Scientist: The starting design is an antibody Fv, with these heavy and light chains: VH: EVQLVQSGAEVKKPGSSVKVSCKASGGTFSDYAFSWVRQAPGQGLEWMGGYNLVLDTANYAQKFQGRVTITADESTSTAYMELSSLRSEDTAVYYCARLDYVDYGGRPVLLNALQYWGQGTLVTVSS VL: DIQMTQSPSSLSASVGDRVTITCRASQSIDNKLNWYQQKPGKAPKLLIYDASKLQSGVPSRFSGSGSGTDFTLTISSLQPEDFATYYCQQTYSKSWTFGQGTKLEIK

Its target is a Mycobacterium porin: MKMIGRAAIWAAAVTVGLAATSGVRASAEDYLYVHTESARTRCSIGTHDVLCVSQTLELPVGFGNNAAEVDDTGKLQYLGVGMVGDPDRDIVLHYGQTYHLQGWTVLPTDHGTRFTNDRTGHGMFVSVHGIYSF

Computed backbone of the complex, before any changes:
């Protein structure tokens, strides 16, 4: 599974890549990193957004895109990112357990994972069959 | 600084194959996606395909599907494009190009644009 | 594949002129449109990404606009070094495509 190993390498390179070529860098937002029990979906959870990368998900747009992000207003977009976090150190999301992380309610199931912002009620559902926001 | 150095010019016979290399320096090779773009003499740019190193997947333009293979070798930081069943209309300059990361709210995000280009490799197909 | 049609195919202009080049997509591509400049014998150079964002190091006389299917590259005051061929490129689909190019020549 070349993707998982590369994802860990990409996460480390992404952290180093905060030295970006565009000049002055903003401070990194605090993110929690999680992955599903199958490890097929990895996510970063911030106070205002959730971004998920899945190695088995066919995204509807973009050659260079590998991730879906929803903000706290329910706006969904697709991005190209390296894998964030470390598969050996992420919080593992166990199916059927509800998590409260960074102001999001997270419910992983074997059919997909639901992220709901506690303040706004907006979020996304991420599965191997597709992604939708609400 | 990212630099892309391509292999030298080649002269090929119709029906043969060509494999062009693109050696990257300046950064971690596995952190990138890249594309191959060709330009026939006096003609426009033509996207051939790309390789996303994070996903370990290739995508090809329909025109080249079945004839082009795009690969990478992490140990040598080198991307490759192989074009088979060459015809005279495949005479062109072949460019490799790389995508880079930009800052996006404190997260590096892959910019879907060809920011760095190799010097180009002339492939001439003639009998 | 998404077809990208540039207009005009060629253009003659003088130093100091305002130049507009258009690009039309065969379907909506949101803002996923880049502009490149290419001078003879050289690799292309990225000017504008995501329709309107100026690449680092590119002079501010270059600007891009548009969304959906219709896009415009504008050079507000043409300089001698701007005579080149310009290409648009969509990045919306998994199979990227370039427009056929617009050659900008000195009048």
């Amino acid at each position: 599974m070349k993707m998982i190993g590369r994802a860990a390498i990409w996460a480390a390179a992404v952290t180093v890549g905060l030295a970006a070529t565009s000049g002055v860098r903003a401070s990194a937002e605090d993110y929690l990193y999680v992955h599903t029990e199958s490890a097929r979906t990895r996510c970063s959870i911030g106070t205002h957004d959730v971004l998920c990368v899945s190695q088995t998900l066919e995204l509807p747009v973009g050659f260079g895109n590998n991730a879906a992000e929803v903000d706290d207003t329910g706006k969904l977009q697709y991005l190209g990112v390296g894998m964030v976090g470390d598969p050996d150190r992420d919080i593992v999301l166990h199916y059927g357990q509800t998590y409260h992380l960074q102001g999001w309610t997270v419910l992983p199931t074997d059919h997909g994972t639901r992220f709901t912002n506690d303040r706004t009620g907006h979020g996304m559902f991420v599965s191997v069959h597709g992604i939708y926001s609400f | 600084e990212v630099q892309l150095v391509q292999s030298g010019a080649e002269v090929k016979k119709p029906g043969s194959s060509v494999k062009v290399s693109c050696k990257a320096s300046g950064g971690t090779f596995s952190d990138y996606a890249f594309s191959w773009v060709r330009q026939a003499p006096g003609q426009g740019l033509e996207w051939m395909g790309g390789y996303n190193l994070v996903l370990d997947t290739a995508n090809y333009a329909q025109k080249f599907q079945g004839r082009v293979t795009i690969t990478a070798d992490e140990s040598t930081s080198t991307a490759y494009m192989e074009l088979s069943s060459l015809r005279s209309e495949d005479t062109a300059v072949y460019y490799c190009a790389r995508l880079d990361y930009v800052d996006y709210g404190g997260r590096p995000v892959l910019l879907n644009a060809l920011q760095y280009w190799g010097q180009g490799t002339l492939v001439t197909v003639s009998s | 594949d998404i077809q990208m049609t540039q207009s005009p195919s060629s253009l003659s202009a003088s130093v100091g002129d305002r130049v507009t080049i258009t690009c039309r997509a065969s379907q909506s591509i949101d803002n996923k449109l880049n502009w490149y400049q290419q001078k003879p014998g050289k690799a292309p150079k990225l000017l504008i990404y995501d329709a309107s964002k100026l690449q680092s190091g590119v002079p501010s006389r270059f600007s891009g606009s548009g969304s959906g299917t219709d896009f415009t590259l504008t050079i507000s005051s043409l300089q001698p070094e701007d005579f080149a061929t310009y290409y648009c490129q969509q990045t919306y689909s998994k199979s990227w495509t370039f427009g056929q190019g617009t050659k900008l020549e000195i009048k």

How does it sit?

Colleague: Heavy CDR3 lies along the target's loop around Gly80 and reaches nearby strands, while both chains gather around target Phe63. All structures and outcomes here come from computation, not from measured binding. Numbering is sequential along each chain, and residues not marked heavy or light are the target's.

Scientist: In heavy CDR3, heavy Tyr101 touches Trp10 and Val81, while heavy Leu110 touches Gly64 and Gly80, with a backbone hydrogen bond to Gly80. What do heavy Y101F and L110P do?

Colleague: The mutant ranks worse, and cannot be placed reliably. Proline lacks a backbone NH and may disrupt the Gly80 pairing, though neither swap is isolated.

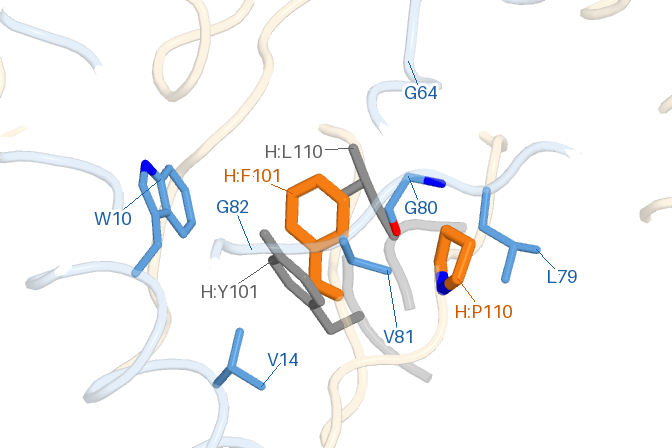
Heavy L110P and Y101F overlaid on the parent's pose near Trp10, Gly80 and Val81, with old side chains gray, new ones orange and target residues blue. Dashes in these pictures mark polar contacts in a single prediction; the text goes by what most predictions agree on, which may be fewer bonds.

Scientist: What about heavy D31E with light W96F? Heavy Asp31 has no regular partner, and light Trp96 rests against Phe63.

Colleague: They come out behind in the prediction. Heavy Glu31 stays free, light Phe96 still meets Phe63, and heavy Arg107 loses its hydrogen bond to Tyr31. That distant loss may contribute.

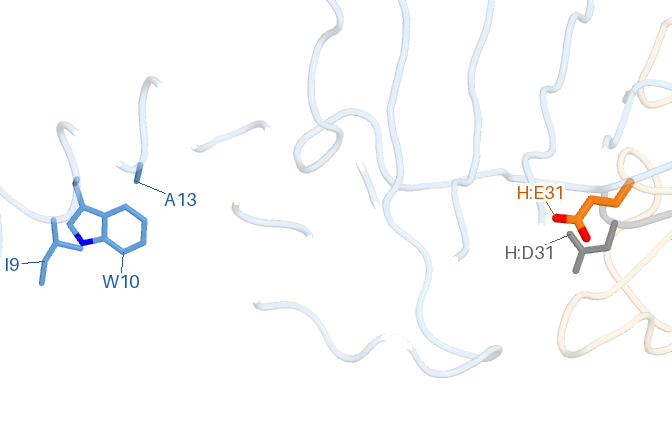
Heavy D31E, with target Ile9, Trp10 and Ala13.

Scientist: Heavy Phe34 grazes Phe63, heavy Leu55 touches Asn66, and heavy Gly106 skims Leu18 and Ser27. How do heavy F34W, L55N and G106N fare?

Colleague: They rank about the same. Heavy Asn106 hydrogen-bonds to Tyr31, while the other new residues make only faint contact. The pose shifts, breaking heavy Asp56's salt bridge to Lys2 and heavy Ala33's contact with Phe63, so gains and losses may cancel.

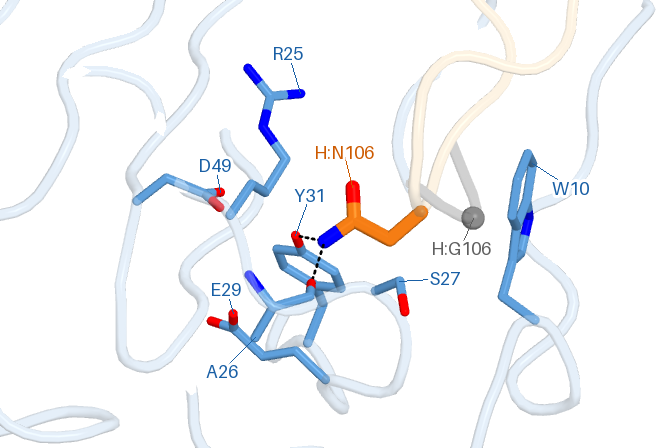
Heavy G106N near target Ser27 and Tyr31, with the parent overlaid on the new pose.

Scientist: And heavy R107Y alone? Heavy Arg107 forms salt bridges with Asp49 and Glu69, hydrogen-bonds to Tyr31 and Ser44, and touches Leu51.

Colleague: That is expected to reduce affinity. The tyrosine only brushes Ser44, Leu51 and Val81, and heavy Tyr104 loses Gln77 and Leu79 as the pose moves. The salt bridges seem to go without compensation.

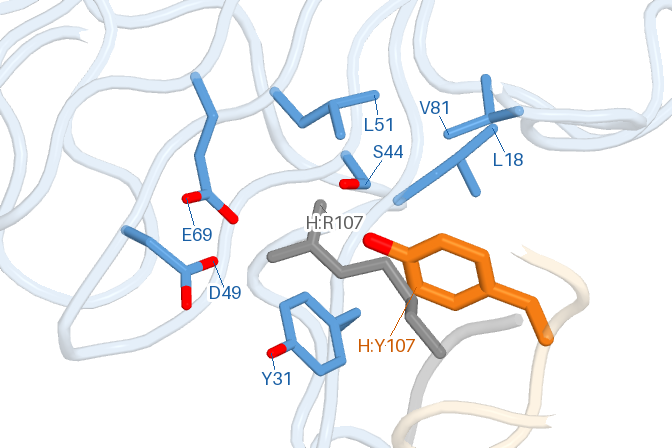
Heavy R107Y, with target Asp49, Leu51 and Glu69.

Scientist: Suppose heavy R107F replaces that arginine, alongside heavy P108F, where the proline grazes Val14 and Val81?

Colleague: The prediction is roughly level. Heavy Phe107 contacts Arg25, Leu51, Val81 and Met83. Heavy Phe108 reaches Ile4, Trp10, Ala13 and Val84, and pairs backbones with Gly82. Those gains plausibly offset the lost salt bridges.

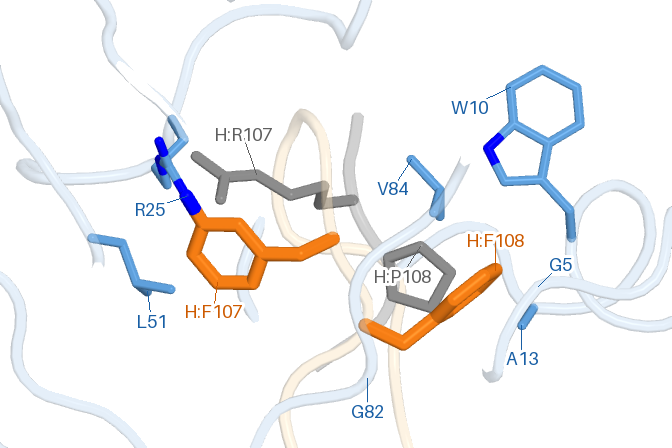
Heavy R107F and P108F near target Leu51, Gly82 and Val84, with the parent overlaid on the new pose.

Scientist: What if those positions take heavy R107Y and P108N, together with heavy Y104S? Heavy Tyr104 hydrogen-bonds to Glu69 and Gln77 and leans on Leu79.

Colleague: This mutant ranks better and becomes the parent sequence. In a shifted pose, heavy Tyr107 lies against Leu51, Val81 and Val84, heavy Asn108 pairs backbones with Gly82, and heavy Ser104 is free. Since heavy R107Y alone ranks worse, its companions probably let the loop settle the ring onto that hydrophobic patch.

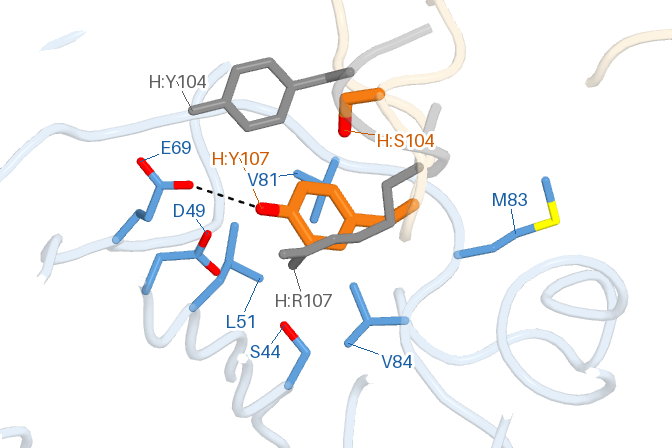
Heavy R107Y and Y104S near target Leu51, Glu69 and Val81, with the previous parent overlaid on the new pose.

Scientist: Heavy Phe34, in CDR1, only grazes Phe63. What does heavy F34V do?

Colleague: It leaves the ranking about level and is not kept. The valine has no lasting contact. Heavy Tyr107 loses Val84 and light Lys94 loses its bonds to Glu58 and Leu59, suggesting these are dispensable.

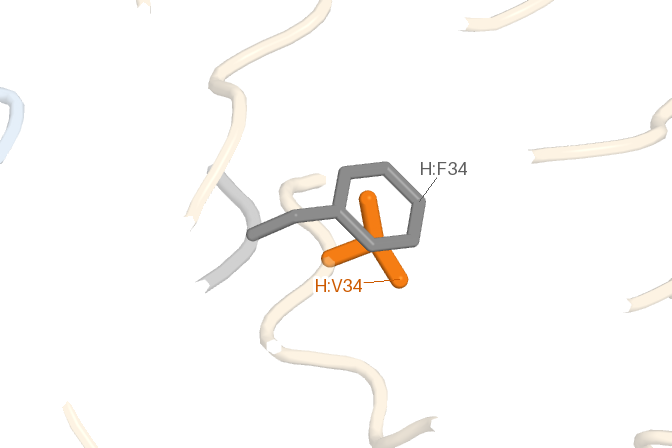
Heavy F34V, with no target residue close enough to draw.

Scientist: And next door, heavy S35T, where the serine has no stable contact?

Colleague: There is no clear change, so the parent sequence stays. Threonine reaches Phe63, but an extra methyl group apparently adds little.

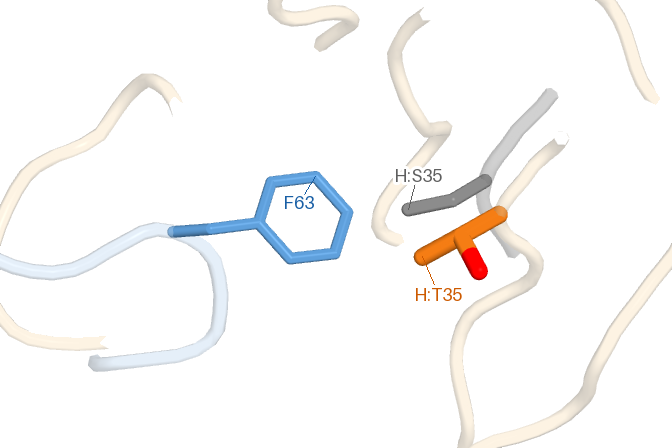
Heavy S35T, with target Phe63.

Scientist: Heavy Ser30 has no partner, and heavy Gly106's backbone now hydrogen-bonds to target Tyr33. What about heavy S30Y and G106E?

Colleague: The pair ranks worse. Heavy Tyr30 stays free, while heavy Glu106 touches Tyr31 and hydrogen-bonds to Tyr33. The pose moves and heavy Val109 loses Leu79, but the contacts don't clearly explain the drop.

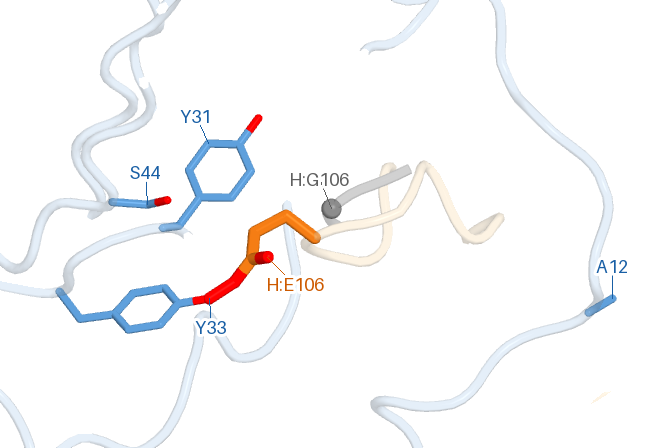
Heavy G106E, with target Tyr31 and Tyr33.

Scientist: How about heavy A33G with light S93Y? Heavy Ala33 sits against Phe63, and light Ser93 skims Gly62 and Phe63.

Colleague: Predicted affinity falls. The glycine loses Phe63 and the tyrosine stays marginal. The missing methyl may matter, even though heavy Trp47 gains Phe63 and heavy Asn52 bonds to Gly64, but neither swap is tested alone.

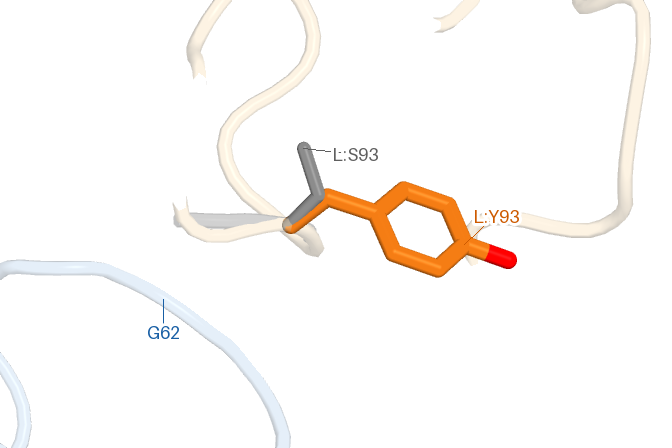
Light S93Y near target Gly62, with the parent overlaid on the new pose.

Scientist: Consider heavy Y107H and N108R with light Y92L. Heavy Tyr107 covers the Leu51 patch, heavy Asn108 bonds to Gly82, and light Tyr92 touches Val61 and bonds to Gly62.

Colleague: That mutant comes out behind in the prediction. Both backbone bonds survive, but the histidine leaves the patch for Tyr31, and the leucine misses Val61. Lost hydrophobic contact is a plausible cause.

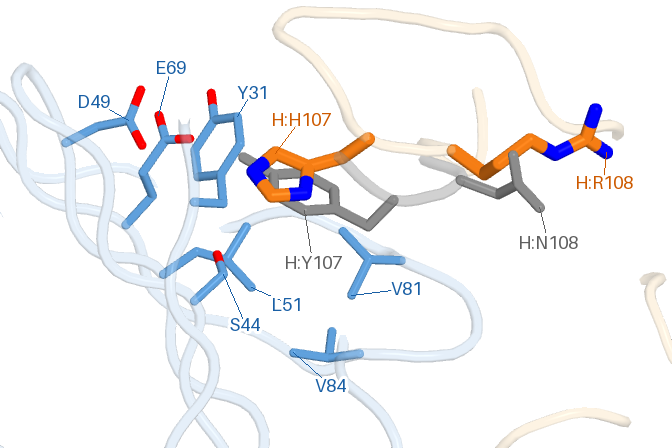
Heavy Y107H and N108R, with target Tyr31, Leu51 and Val81.

Scientist: Heavy Leu99, at the base of CDR3, makes no consistent contact. What happens with heavy L99H?

Colleague: It is expected to enhance affinity, and joins the parent sequence. Histidine meets Phe63, and the shifted pose gives up light Lys94's salt bridge to Glu58. Its flat ring probably helps enclose the target's phenyl group.

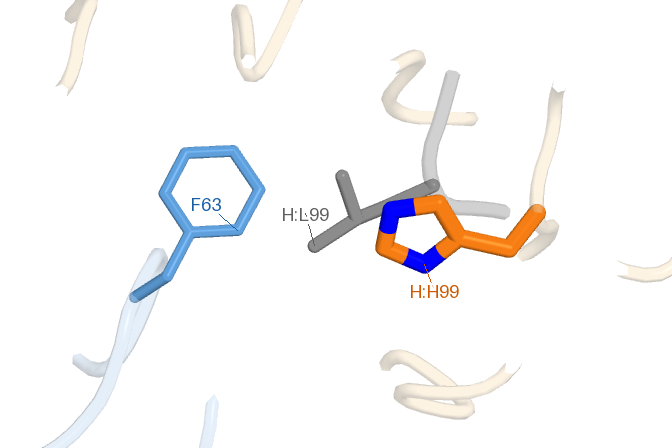
Heavy L99H, with target Phe63.

Scientist: What about heavy F34V again, now with light K94L? Heavy Phe34 grazes Phe63, and light Lys94 lies against Gly62.

Colleague: Together they rank better, and both carry forward. The leucine keeps Gly62 and the valine is free. Heavy Leu110 gains Phe63 and heavy Asn112 bonds to that residue's backbone, while light Tyr92 releases Val61 and Gly62. Reseating around Phe63 may explain the gain.

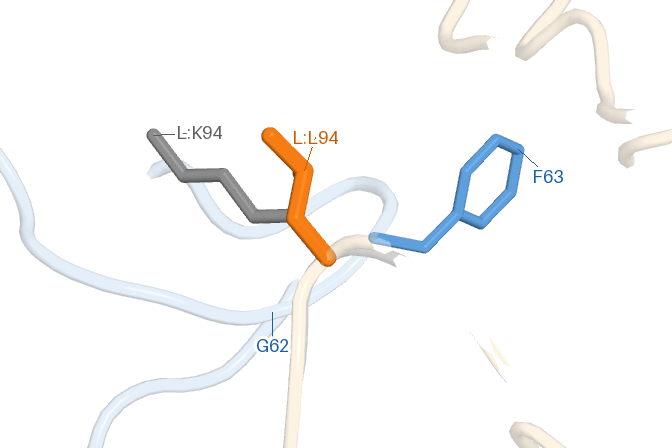
Light K94L near target Gly62 and Phe63, with the previous parent overlaid on the new pose.

Scientist: Heavy Ala33 touches Phe63, heavy Tyr101 touches Val81 and Gly82, and heavy Gly105 is free. How do heavy A33Y, Y101K and G105T fare?

Colleague: They rank far worse, with no dependable pose. Tyrosine might crowd Phe63, and lysine puts charge beside nonpolar Val81, but the blame cannot be assigned.

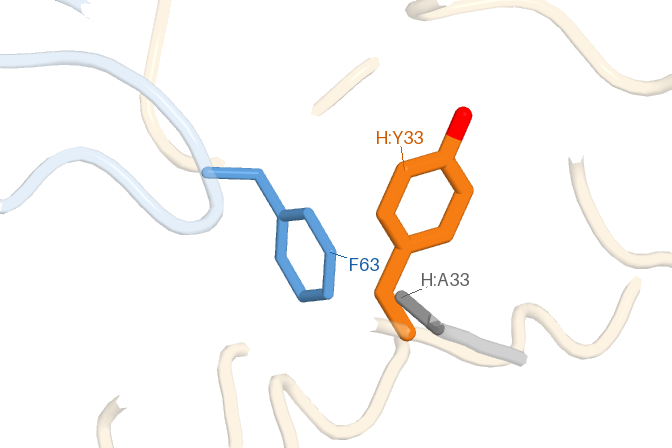
Heavy A33Y overlaid on the parent's pose, with target Phe63.

Scientist: And heavy Y107F and V109E with light N31D? Heavy Tyr107 contacts Ser44, Leu51 and Val81, heavy Val109 brushes Gly80 and Val81, and light Asn31 is free.

Colleague: The prediction puts them far behind. The phenylalanine contacts Leu51, Leu79, Val81 and Val84, the glutamate lies against Leu79, and the aspartate stays free. A carboxylate on a hydrophobic surface may be costly, though that swap is not isolated.

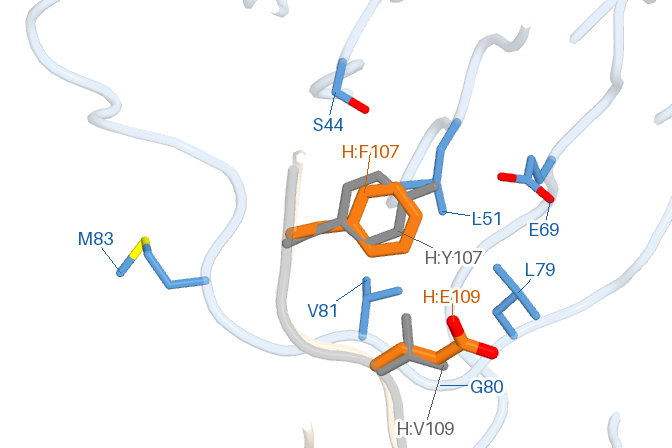
Heavy Y107F and V109E, with target Leu51, Leu79 and Val81.

Scientist: Heavy Gly50 skims Phe63, light Trp96 rests on it, and heavy Ser104 has no partner. What do heavy G50I and S104W with light W96M do?

Colleague: They are expected to reduce affinity sharply, and the placement becomes uncertain. Adding bulk at heavy 50 while removing a ring at light 96 could spoil the Phe63 pocket, though the new tryptophan may also contribute.

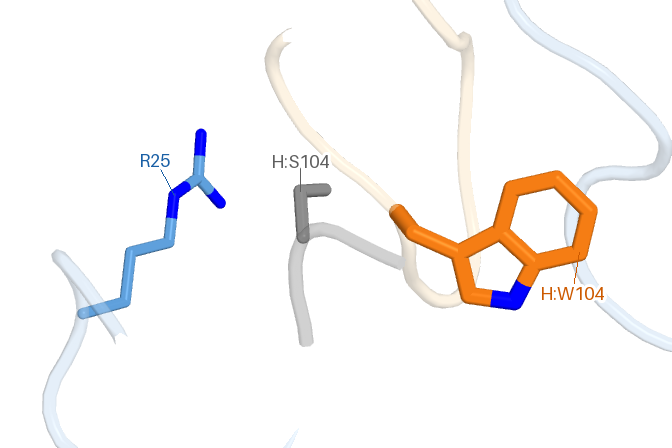
Heavy S104W overlaid on the parent's pose, with target Arg25.

Scientist: What about light L94K and W96F, in light CDR3? The leucine touches Gly62 and the tryptophan Phe63.

Colleague: They rank about level, and the parent sequence stands. Both contacts persist, and light Tyr92 regains Val61 and its Gly62 bond. A smaller ring seems tolerable here, and leucine at light 94 looks inessential.

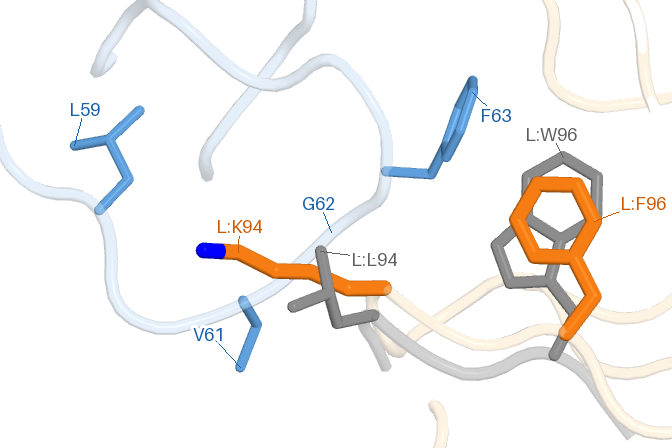
Light L94K and W96F, with target Val61, Gly62 and Phe63.

Scientist: Which design is best overall?

Colleague: The one carrying heavy F34V, L99H, Y104S, R107Y and P108N with light K94L. It ranks far better than the start, with a confidently predicted interface: VH: EVQLVQSGAEVKKPGSSVKVSCKASGGTFSDYAVSWVRQAPGQGLEWMGGYNLVLDTANYAQKFQGRVTITADESTSTAYMELSSLRSEDTAVYYCARHDYVDSGGYNVLLNALQYWGQGTLVTVSS VL: DIQMTQSPSSLSASVGDRVTITCRASQSIDNKLNWYQQKPGKAPKLLIYDASKLQSGVPSRFSGSGSGTDFTLTISSLQPEDFATYYCQQTYSLSWTFGQGTKLEIK

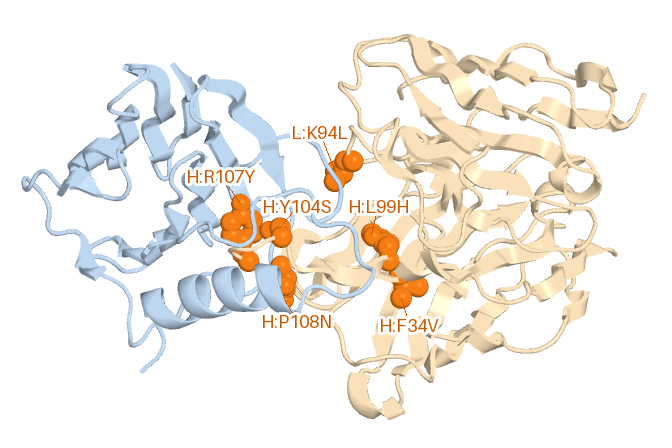
The whole final complex, with the target pale blue, the binder pale orange and side chains differing from the start as orange spheres.

Scientist: So what does this target want from a binder?

Colleague: The predictions favor enclosing Phe63 with rings at heavy Trp47, heavy His99 and light 96, supported by small heavy Ala33, heavy Asn59 and heavy Leu110, while heavy Asn112 bonds to its backbone. They also favor backbone pairing from heavy 108 and 110 to Gly82 and Gly80, heavy Tyr101 against Val81, and a suitably seated tyrosine at heavy 107 over Leu51 and Val81. With that arrangement, the starting salt bridges are expendable.

They disfavor removing heavy Arg107 without compensation. Other warnings come only from combined swaps, so they are less certain: avoid proline at heavy 110, charge at heavy 101, 106 or 109, histidine at heavy 107, bulk at heavy 50, and either glycine or a large ring at heavy 33.